# Shaping a nanobody against the mRNA interferase MazF

The target is MazF from Sphingomonadales, a member of a family of bacterial toxins that cleave RNA.

Target sequence: MPFPFVERPRLRPRPVLLVTDALPGTDDVAWALMITTAENAGWPDDVSLIERHREFGLPVPCVIRTAKIATVQVSDVPHIGRLSDDLLDAVRVKLQRLLSL

The site is a largely hydrophobic surface where the C-terminal helix and tail meet nearby strands and loops. The binder is a nanobody, a single antibody domain with three variable loops, CDR1 to CDR3.

Starting nanobody: QVQLVESGGGLVQAGGSLRLSCTASGYGFIILAEAWYRQAPGKERELVAAIFSFGDLKYADSVKGRFTISRDNTKNTVSLQMDSLKPEDTAVYYCNARVLTLESGEIQEFWGQGTQVTVSS

The predicted pose of the binder on its target:
Amino acid sequence: MPFPFVERPRLRPRPVLLVTDALPGTDDVAWALMITTAENAGWPDDVSLIERHREFGLPVPCVIRTAKIATVQVSDVPHIGRLSDDLLDAVRVKLQRLLSL
Amino acid sequence: QVQLVESGGGLVQAGGSLRLSCTASGYGFIILAEAWYRQAPGKERELVAAIFSFGDLKYADSVKGRFTISRDNTKNTVSLQMDSLKPEDTAVYYCNARVLTLESGEIQEFWGQGTQVTVSS
Repeated sequence: MPFPFVERPRLRPRPVLLVTDALPGTDDVAWALMITTAENAGWPDDVSLIERHREFGLPVPCVIRTAKIATVQVSDVPHIGRLSDDLLDAVRVKLQRLLSL
Repeated sequence: QVQLVESGGGLVQAGGSLRLSCTASGYGFIILAEAWYRQAPGKERELVAAIFSFGDLKYADSVKGRFTISRDNTKNTVSLQMDSLKPEDTAVYYCNARVLTLESGEIQEFWGQGTQVTVSS
């Protein structure tokens, strides 16, 4: 199941999008992308969830900030929802561009 | 700090095959993508193939169908299988990794030393 949304275990939960499974040779660490509210949108490579956020289990209008790389330890993280195929393709193109490939 | 060590270059006749390997070592980073580049004398370095940690692959048009990039996660090794080699494939081949440095959160690029591939007629 590629590219799930998961909830980071913190004092205030912060959803992120996982782009990998747990990476080998790590302590169950995965590459994740930050999600920010629509109020903070406007970065050139944001992928909009403003009209579709509820489809993915996200309670407020938001964007995937493809330029904001995070890592998440993925053991026992709650799973929220899943990115649709069309948005997955958009994210993949932007990640390739971020890495200049 | 990341170290990339290539192996597997050499001399081969046209139509032959070689397998290049690149092993990454170090800690404090995650690998976002790995790639092979090549540089022939008098030419600019060019991308040959890339593999992303999210699974996507990319190839230069000149090598599609002949070269295959793959990753062995148990050995932390990326390989380039080169089949149906042509004299035009003669170059120094460089392993490259794009990593996220965990302490700084920055994307950094690391290069191997290069390995010579020579394809004779």

Numbering runs sequentially along each chain and follows no antibody scheme. At the start, CDR1 lies against target Leu23, Trp31 and Leu99. CDR2 covers the helix around target Arg92, Leu95 and Gln96 and reaches the terminal Leu101, while CDR3 meets target Ile69, Leu98, Leu99 and Leu101.

All structures and binding outcomes here are computed predictions rather than measurements. Each design applies one or two swaps to the incumbent, the best binder up to that point, and swapped residues always belong to the binder.

## Design 1: Arg98 to Lys and Gly105 to Pro

Swapping Arg98 to Lys and Gly105 to Pro makes for a worse predicted binder. In CDR3, Arg98 hydrogen-bonds to the backbone of target Leu99 and rests against target Leu99 and Leu101. The shorter lysine keeps the packing but loses the bond. Pro105 grazes target Ile69, where glycine has no steady partner, and binder Asp56 loses its salt bridge to target Arg92. Neither swap can be blamed alone, and the starting design remains the incumbent.

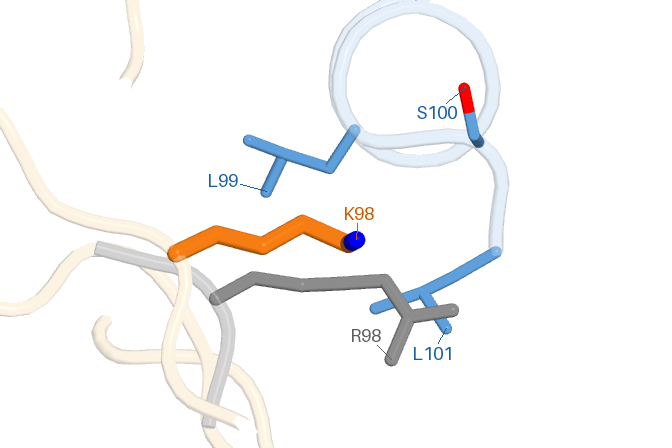
Arg98 to Lys, with the old side chain in gray, the new one in orange, and target Leu99, Ser100 and Leu101 in blue. Dashes in these pictures mark polar contacts in a single prediction; a bond that most other predictions lack is treated as absent in the text.

## Design 2: Ala33 to Tyr and Phe52 to Asp

With Ala33 to Tyr and Phe52 to Asp, predicted affinity goes down sharply. In the incumbent, Ala33 of CDR1 brushes target Leu99 and Leu101, while Phe52 of CDR2 lies against both leucines and Gln96. The variant cannot be placed reliably on the target. A charge beside the leucines and the added bulk of tyrosine are both plausible causes.

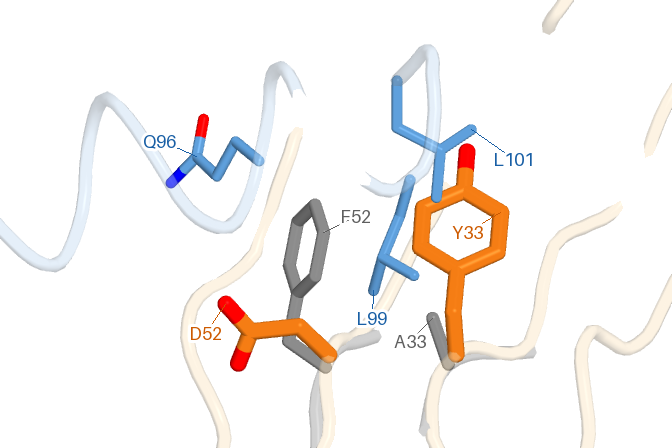
Phe52 to Asp and Ala33 to Tyr, laid onto the earlier design's pose beside target Gln96, Leu99 and Leu101.

## Design 3: Leu32 to Ala

Leu32 to Ala leaves the modelled hold on the target far looser than the incumbent's. This CDR1 position still touches target Trp31 and Leu99, but contacts shift around it. Binder Phe54 trades target Trp31 and Arg92 for Leu99, binder Leu100 picks up target Trp31, and binder Ile107 loses target Ile69. Leucine probably fills a hydrophobic space that alanine can reach but cannot fill.

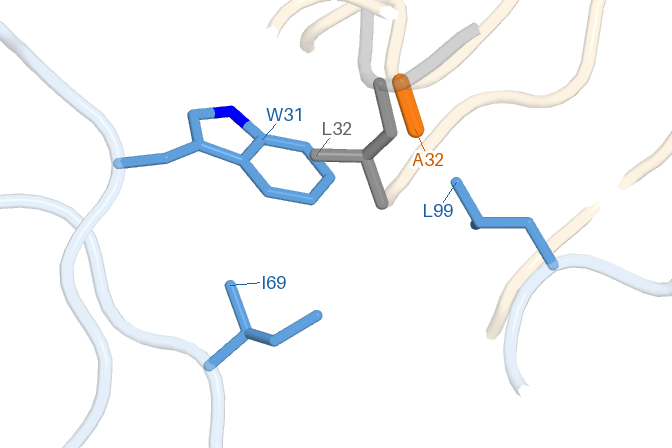
Leu32 to Ala, with target Trp31, Ile69 and Leu99.

## Design 4: Ala50 to Asn

Versus the incumbent, the Ala50 to Asn design is predicted to bind far worse. The methyl group of Ala50, in CDR2, sits against target Leu101. With asparagine, no dependable binding arrangement emerges. A larger, polar amide may crowd the leucine while finding no partner for its own hydrogen bonds.

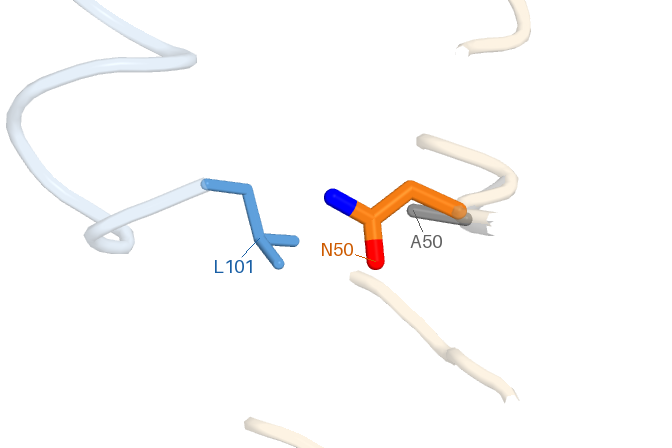
Ala50 to Asn, laid onto the earlier design's pose beside target Leu101.

## Design 5: Arg98 to Lys and Gly105 to Gln

If Arg98 to Lys is tested with Gly105 to Gln, the pair is expected to come out ahead of the incumbent. Lys98 again keeps its packing on target Leu99 and Leu101 without the backbone hydrogen bond, and the salt bridge from binder Asp56 to target Arg92 again disappears. Unlike glycine, Gln105 lightly touches target Ile69, Ala70 and Thr71.

Design 1 shares both losses and differs only at position 105, so glutamine suits that position better than proline, perhaps because it can reach along the target strand without constraining the loop. Whether lysine itself helps is unknown. Both swaps carry forward into the new incumbent.

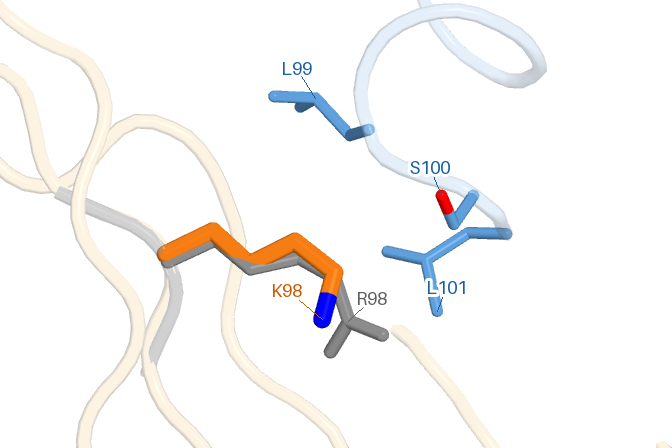
Arg98 to Lys, with target Leu99, Ser100 and Leu101.

## Design 6: Asp56 to Thr

Should Asp56 be swapped to Thr, predicted recognition of the target continues about unaltered. In this incumbent, the CDR2 aspartate hydrogen-bonds to target Gln96, whereas threonine only skims target Arg92 and Gln96. That bond appears dispensable here, at least when a small polar side chain remains. With no gain, Asp56 stays.

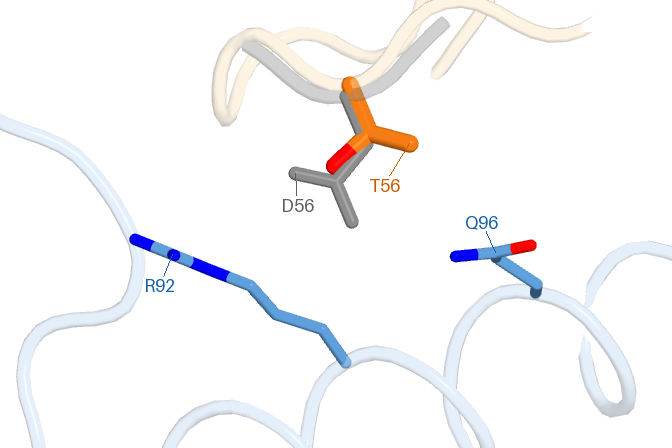
Asp56 to Thr, with target Arg92 and Gln96.

## Design 7: Phe54 to Val

Phe54 to Val makes for a far worse binder in the prediction. The CDR2 ring spans target Val19, Trp31, Arg92, Leu95 and Gln96, linking loop, strand and helix. The valine variant finds no convincing position on the target. Since valine is also hydrophobic, the likely requirement is the reach and broad face of the ring.

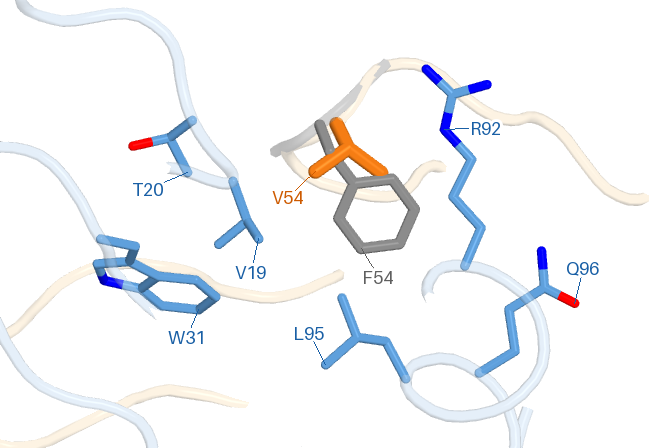
Phe54 to Val, with target Val19, Thr20, Trp31, Arg92, Leu95 and Gln96.

## Design 8: Leu32 to Met and Phe52 to Leu

Predicted affinity falls steeply when Leu32 to Met is combined with Phe52 to Leu. The original residues converge on target Leu99, with Leu32 also meeting target Trp31 and Phe52 meeting target Gln96 and Leu101. Both swaps preserve hydrophobicity, yet the variant's placement is uncertain. Shape therefore seems to matter, although the two effects cannot be separated.

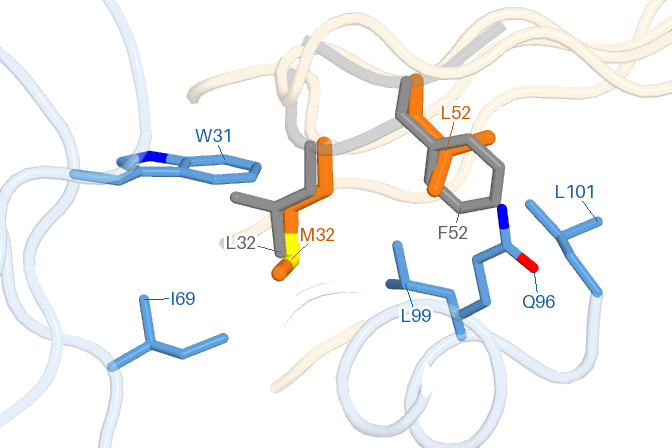
Phe52 to Leu and Leu32 to Met, with target Trp31, Ile69, Gln96, Leu99 and Leu101.

## Design 9: Thr101 to Pro

Thr101 to Pro leaves the computed hold on the target tighter. This CDR3 threonine has no steady contact, and proline only grazes target Thr71. The clearer changes lie elsewhere: binder Leu100 gains packing against target Ala70 and Thr71, and binder Ile30 against target Val29. Proline restricts the backbone, so it may favor a loop shape that seats other side chains better. Pro101 joins Lys98 and Gln105 in the incumbent.

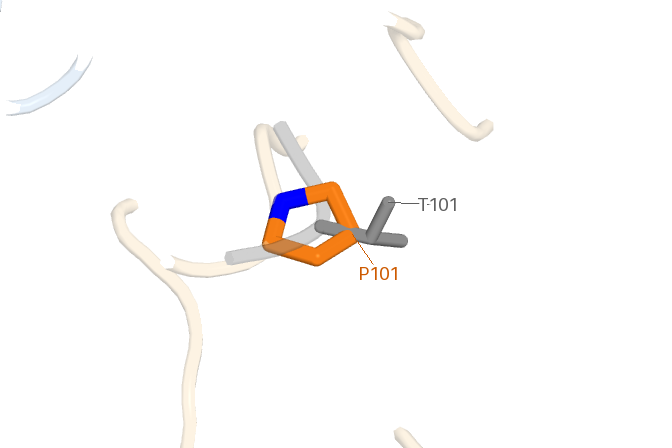
Thr101 to Pro, with no target residue close enough to be drawn.

## Design 10: Asp56 to Gly

Compared with the new incumbent, Asp56 to Gly is predicted to bind much worse. Asp56 now makes the salt bridge to target Arg92 again, alongside its hydrogen bond to target Gln96, and glycine keeps neither. Binder Ile30 also loses target Val29, Trp31 and Thr71.

Threonine is tolerated in Design 6, so the charge may not be the whole explanation, and glycine's flexibility could unsettle CDR2. The comparison is imperfect, because the earlier incumbent has no such salt bridge to lose.

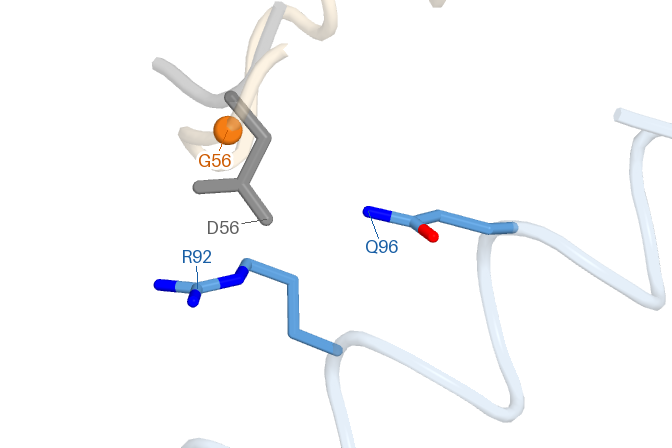
Asp56 to Gly, with target Arg92 and Gln96.

## Design 11: Ser53 to His

If tested, Ser53 to His is expected to finish far behind the incumbent. The CDR2 serine sits just within reach of target Thr20, Leu23 and Trp31, and histidine makes fuller contact with the first two. However, binder Ile30 and Leu102 both lose target Val29, and binder Leu100 loses target Ala70. The larger ring may act as a wedge, gaining local contact at the expense of the wider fit.

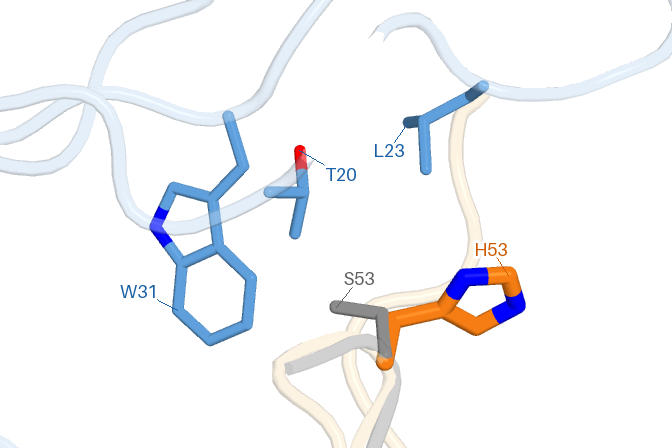
Ser53 to His, with target Thr20, Leu23 and Trp31.

## Design 12: Glu103 to Arg

Should Glu103 be swapped to Arg, modelled recognition remains much as before. In CDR3, Glu103 has a backbone hydrogen bond with target Thr71, while arginine makes no lasting contact. Neither that bond nor the sign of the charge seems decisive. The incumbent keeps Glu103.

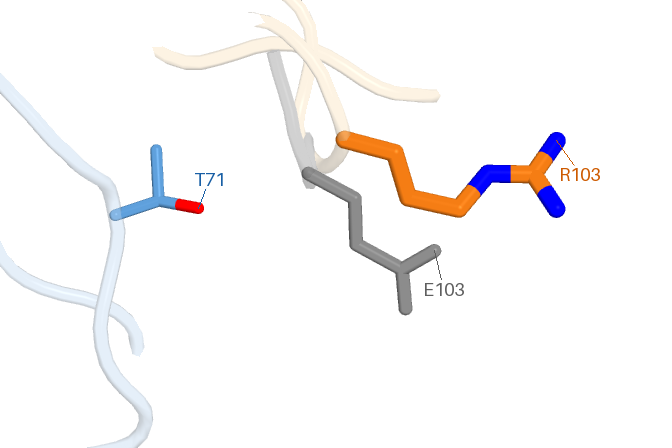
Glu103 to Arg, with target Thr71.

## Design 13: Lys58 to Ala and Leu100 to Thr

Together, Lys58 to Ala and Leu100 to Thr make for a much poorer predicted binder. Lys58 of CDR2 lies along target Leu101 and hydrogen-bonds to its backbone, while Leu100 of CDR3 covers target Ile69, Ala70 and Thr71. The variant yields no trustworthy complex. Alanine cannot supply lysine's side-chain bond, and threonine offers less nonpolar surface than leucine, so either swap or both could be responsible.

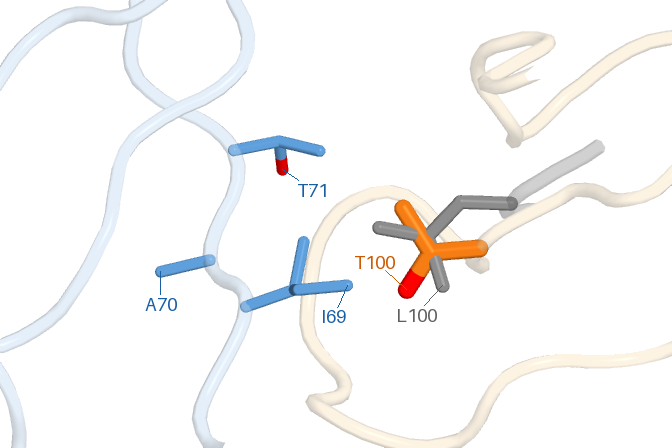
Leu100 to Thr, with target Ile69, Ala70 and Thr71.

## Design 14: Ser53 to His and Leu100 to Ala

For Ser53 to His with Leu100 to Ala, predicted affinity drops a long way. One swap adds bulk beside target Thr20, Leu23 and Trp31, and the other trims the side chain covering target Ile69, Ala70 and Thr71. The new contacts are too uncertain to read. Histidine alone is already very costly in Design 11, so this result says little about Leu100 itself.

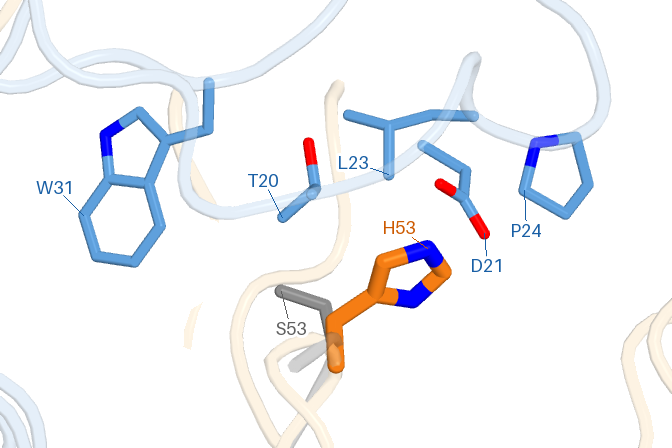
Ser53 to His, with target Thr20, Asp21, Leu23, Pro24 and Trp31.

## Design 15: Leu102 to Val

Leu102 to Val leaves the predicted hold about as it is. The CDR3 leucine rests on target Val29 and Thr71, which the shorter valine only just reaches. Close packing here apparently adds little, a reminder that a visible contact need not be an important one. The swap is not kept.

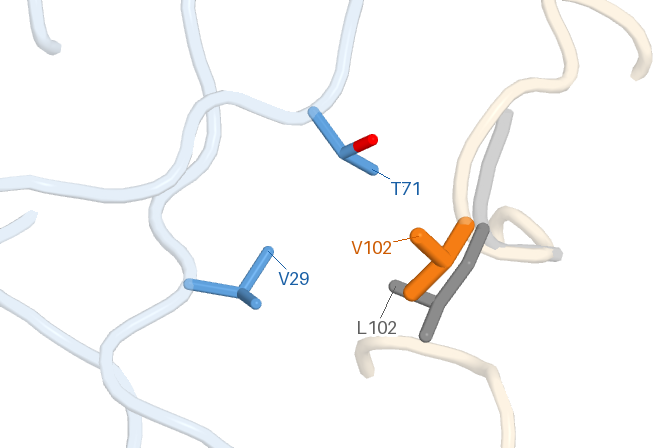
Leu102 to Val, with target Val29 and Thr71.

## Design 16: Phe52 to Ser

Versus the incumbent, Phe52 to Ser is computed to bind far worse. The swap removes the ring that lies against target Gln96, Leu99 and Leu101, and the binder no longer settles convincingly on the site. Unlike Designs 2 and 8, this design isolates position 52. A small hydroxyl-bearing side chain is probably poor cover for the target's leucines.

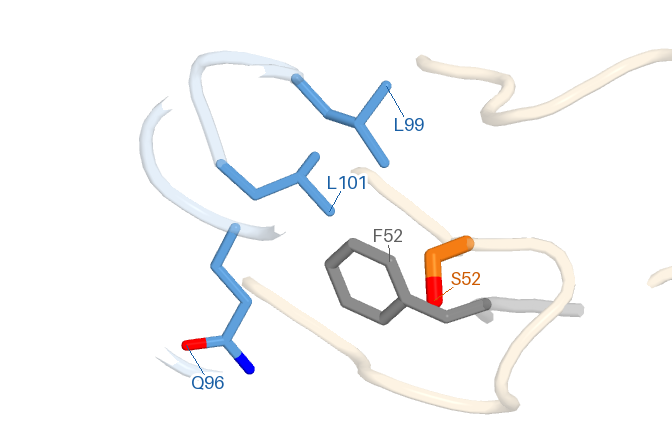
Phe52 to Ser, with target Gln96, Leu99 and Leu101.

## Design 17: Gln108 to Glu

If Gln108 to Glu is tested, it is expected to come out roughly level with the incumbent. Neither residue at this CDR3 position consistently touches the target, so the added charge presumably has little to act on. The incumbent is unchanged.

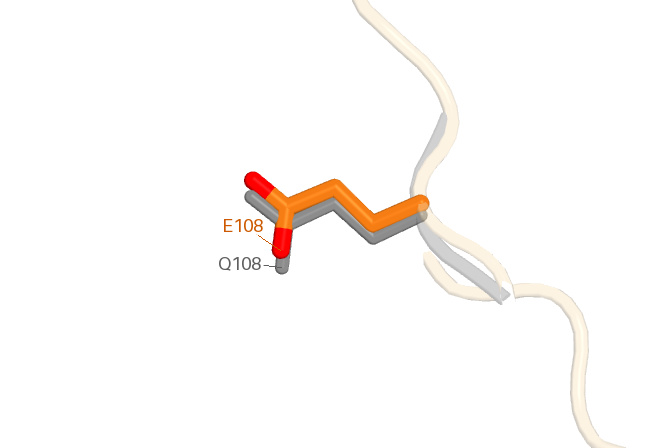
Gln108 to Glu, with no target residue close enough to be drawn.

## The resulting nanobody

The best overall is Design 9, which carries Arg98 to Lys, Thr101 to Pro and Gly105 to Gln, all in CDR3. It is predicted to bind far better than the starting nanobody, although confidence in its modelled interface is only moderate.

Final sequence: QVQLVESGGGLVQAGGSLRLSCTASGYGFIILAEAWYRQAPGKERELVAAIFSFGDLKYADSVKGRFTISRDNTKNTVSLQMDSLKPEDTAVYYCNAKVLPLESQEIQEFWGQGTQVTVSS

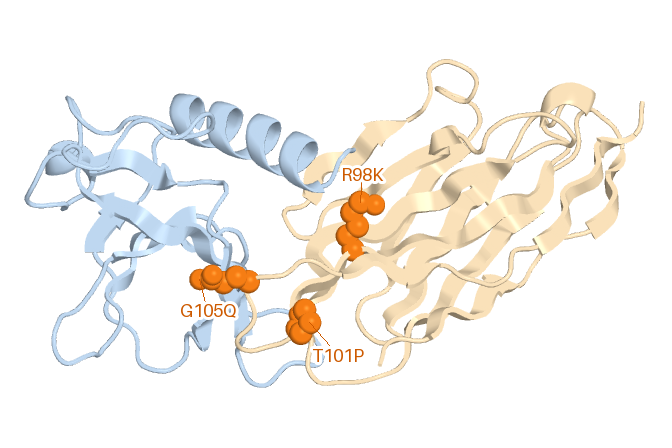
The whole final complex, with the target in pale blue, the binder in pale orange and the side chains that differ from the start as orange spheres.

## What this target wants from a binder

The predictions favor a closely fitted hydrophobic core. Binder Phe52 and Phe54 supply aromatic rings against the target's helix and its surroundings, and binder Leu32 supplies aliphatic bulk at target Trp31 and Leu99. Beside them, small residues are preferred: binder Ala50 against target Leu101, and binder Ser53 near target Thr20 and Leu23. Binder position 56 suits a short polar side chain facing target Arg92 and Gln96. Binder Lys58 and Leu100 are reasonable to keep, though neither is tested alone.

In CDR3, the predictions favor Pro101, and Gln105 in combination with Lys98. These come with broader contact along the target strand from Ile69 to Thr71. Binder positions 102, 103 and 108 tolerate the swaps tried.

The changes to avoid are shrinking the core hydrophobic residues or making them polar, placing larger polar side chains at binder positions 50 and 53, putting glycine at 56, and pairing proline at 105 with Lys98.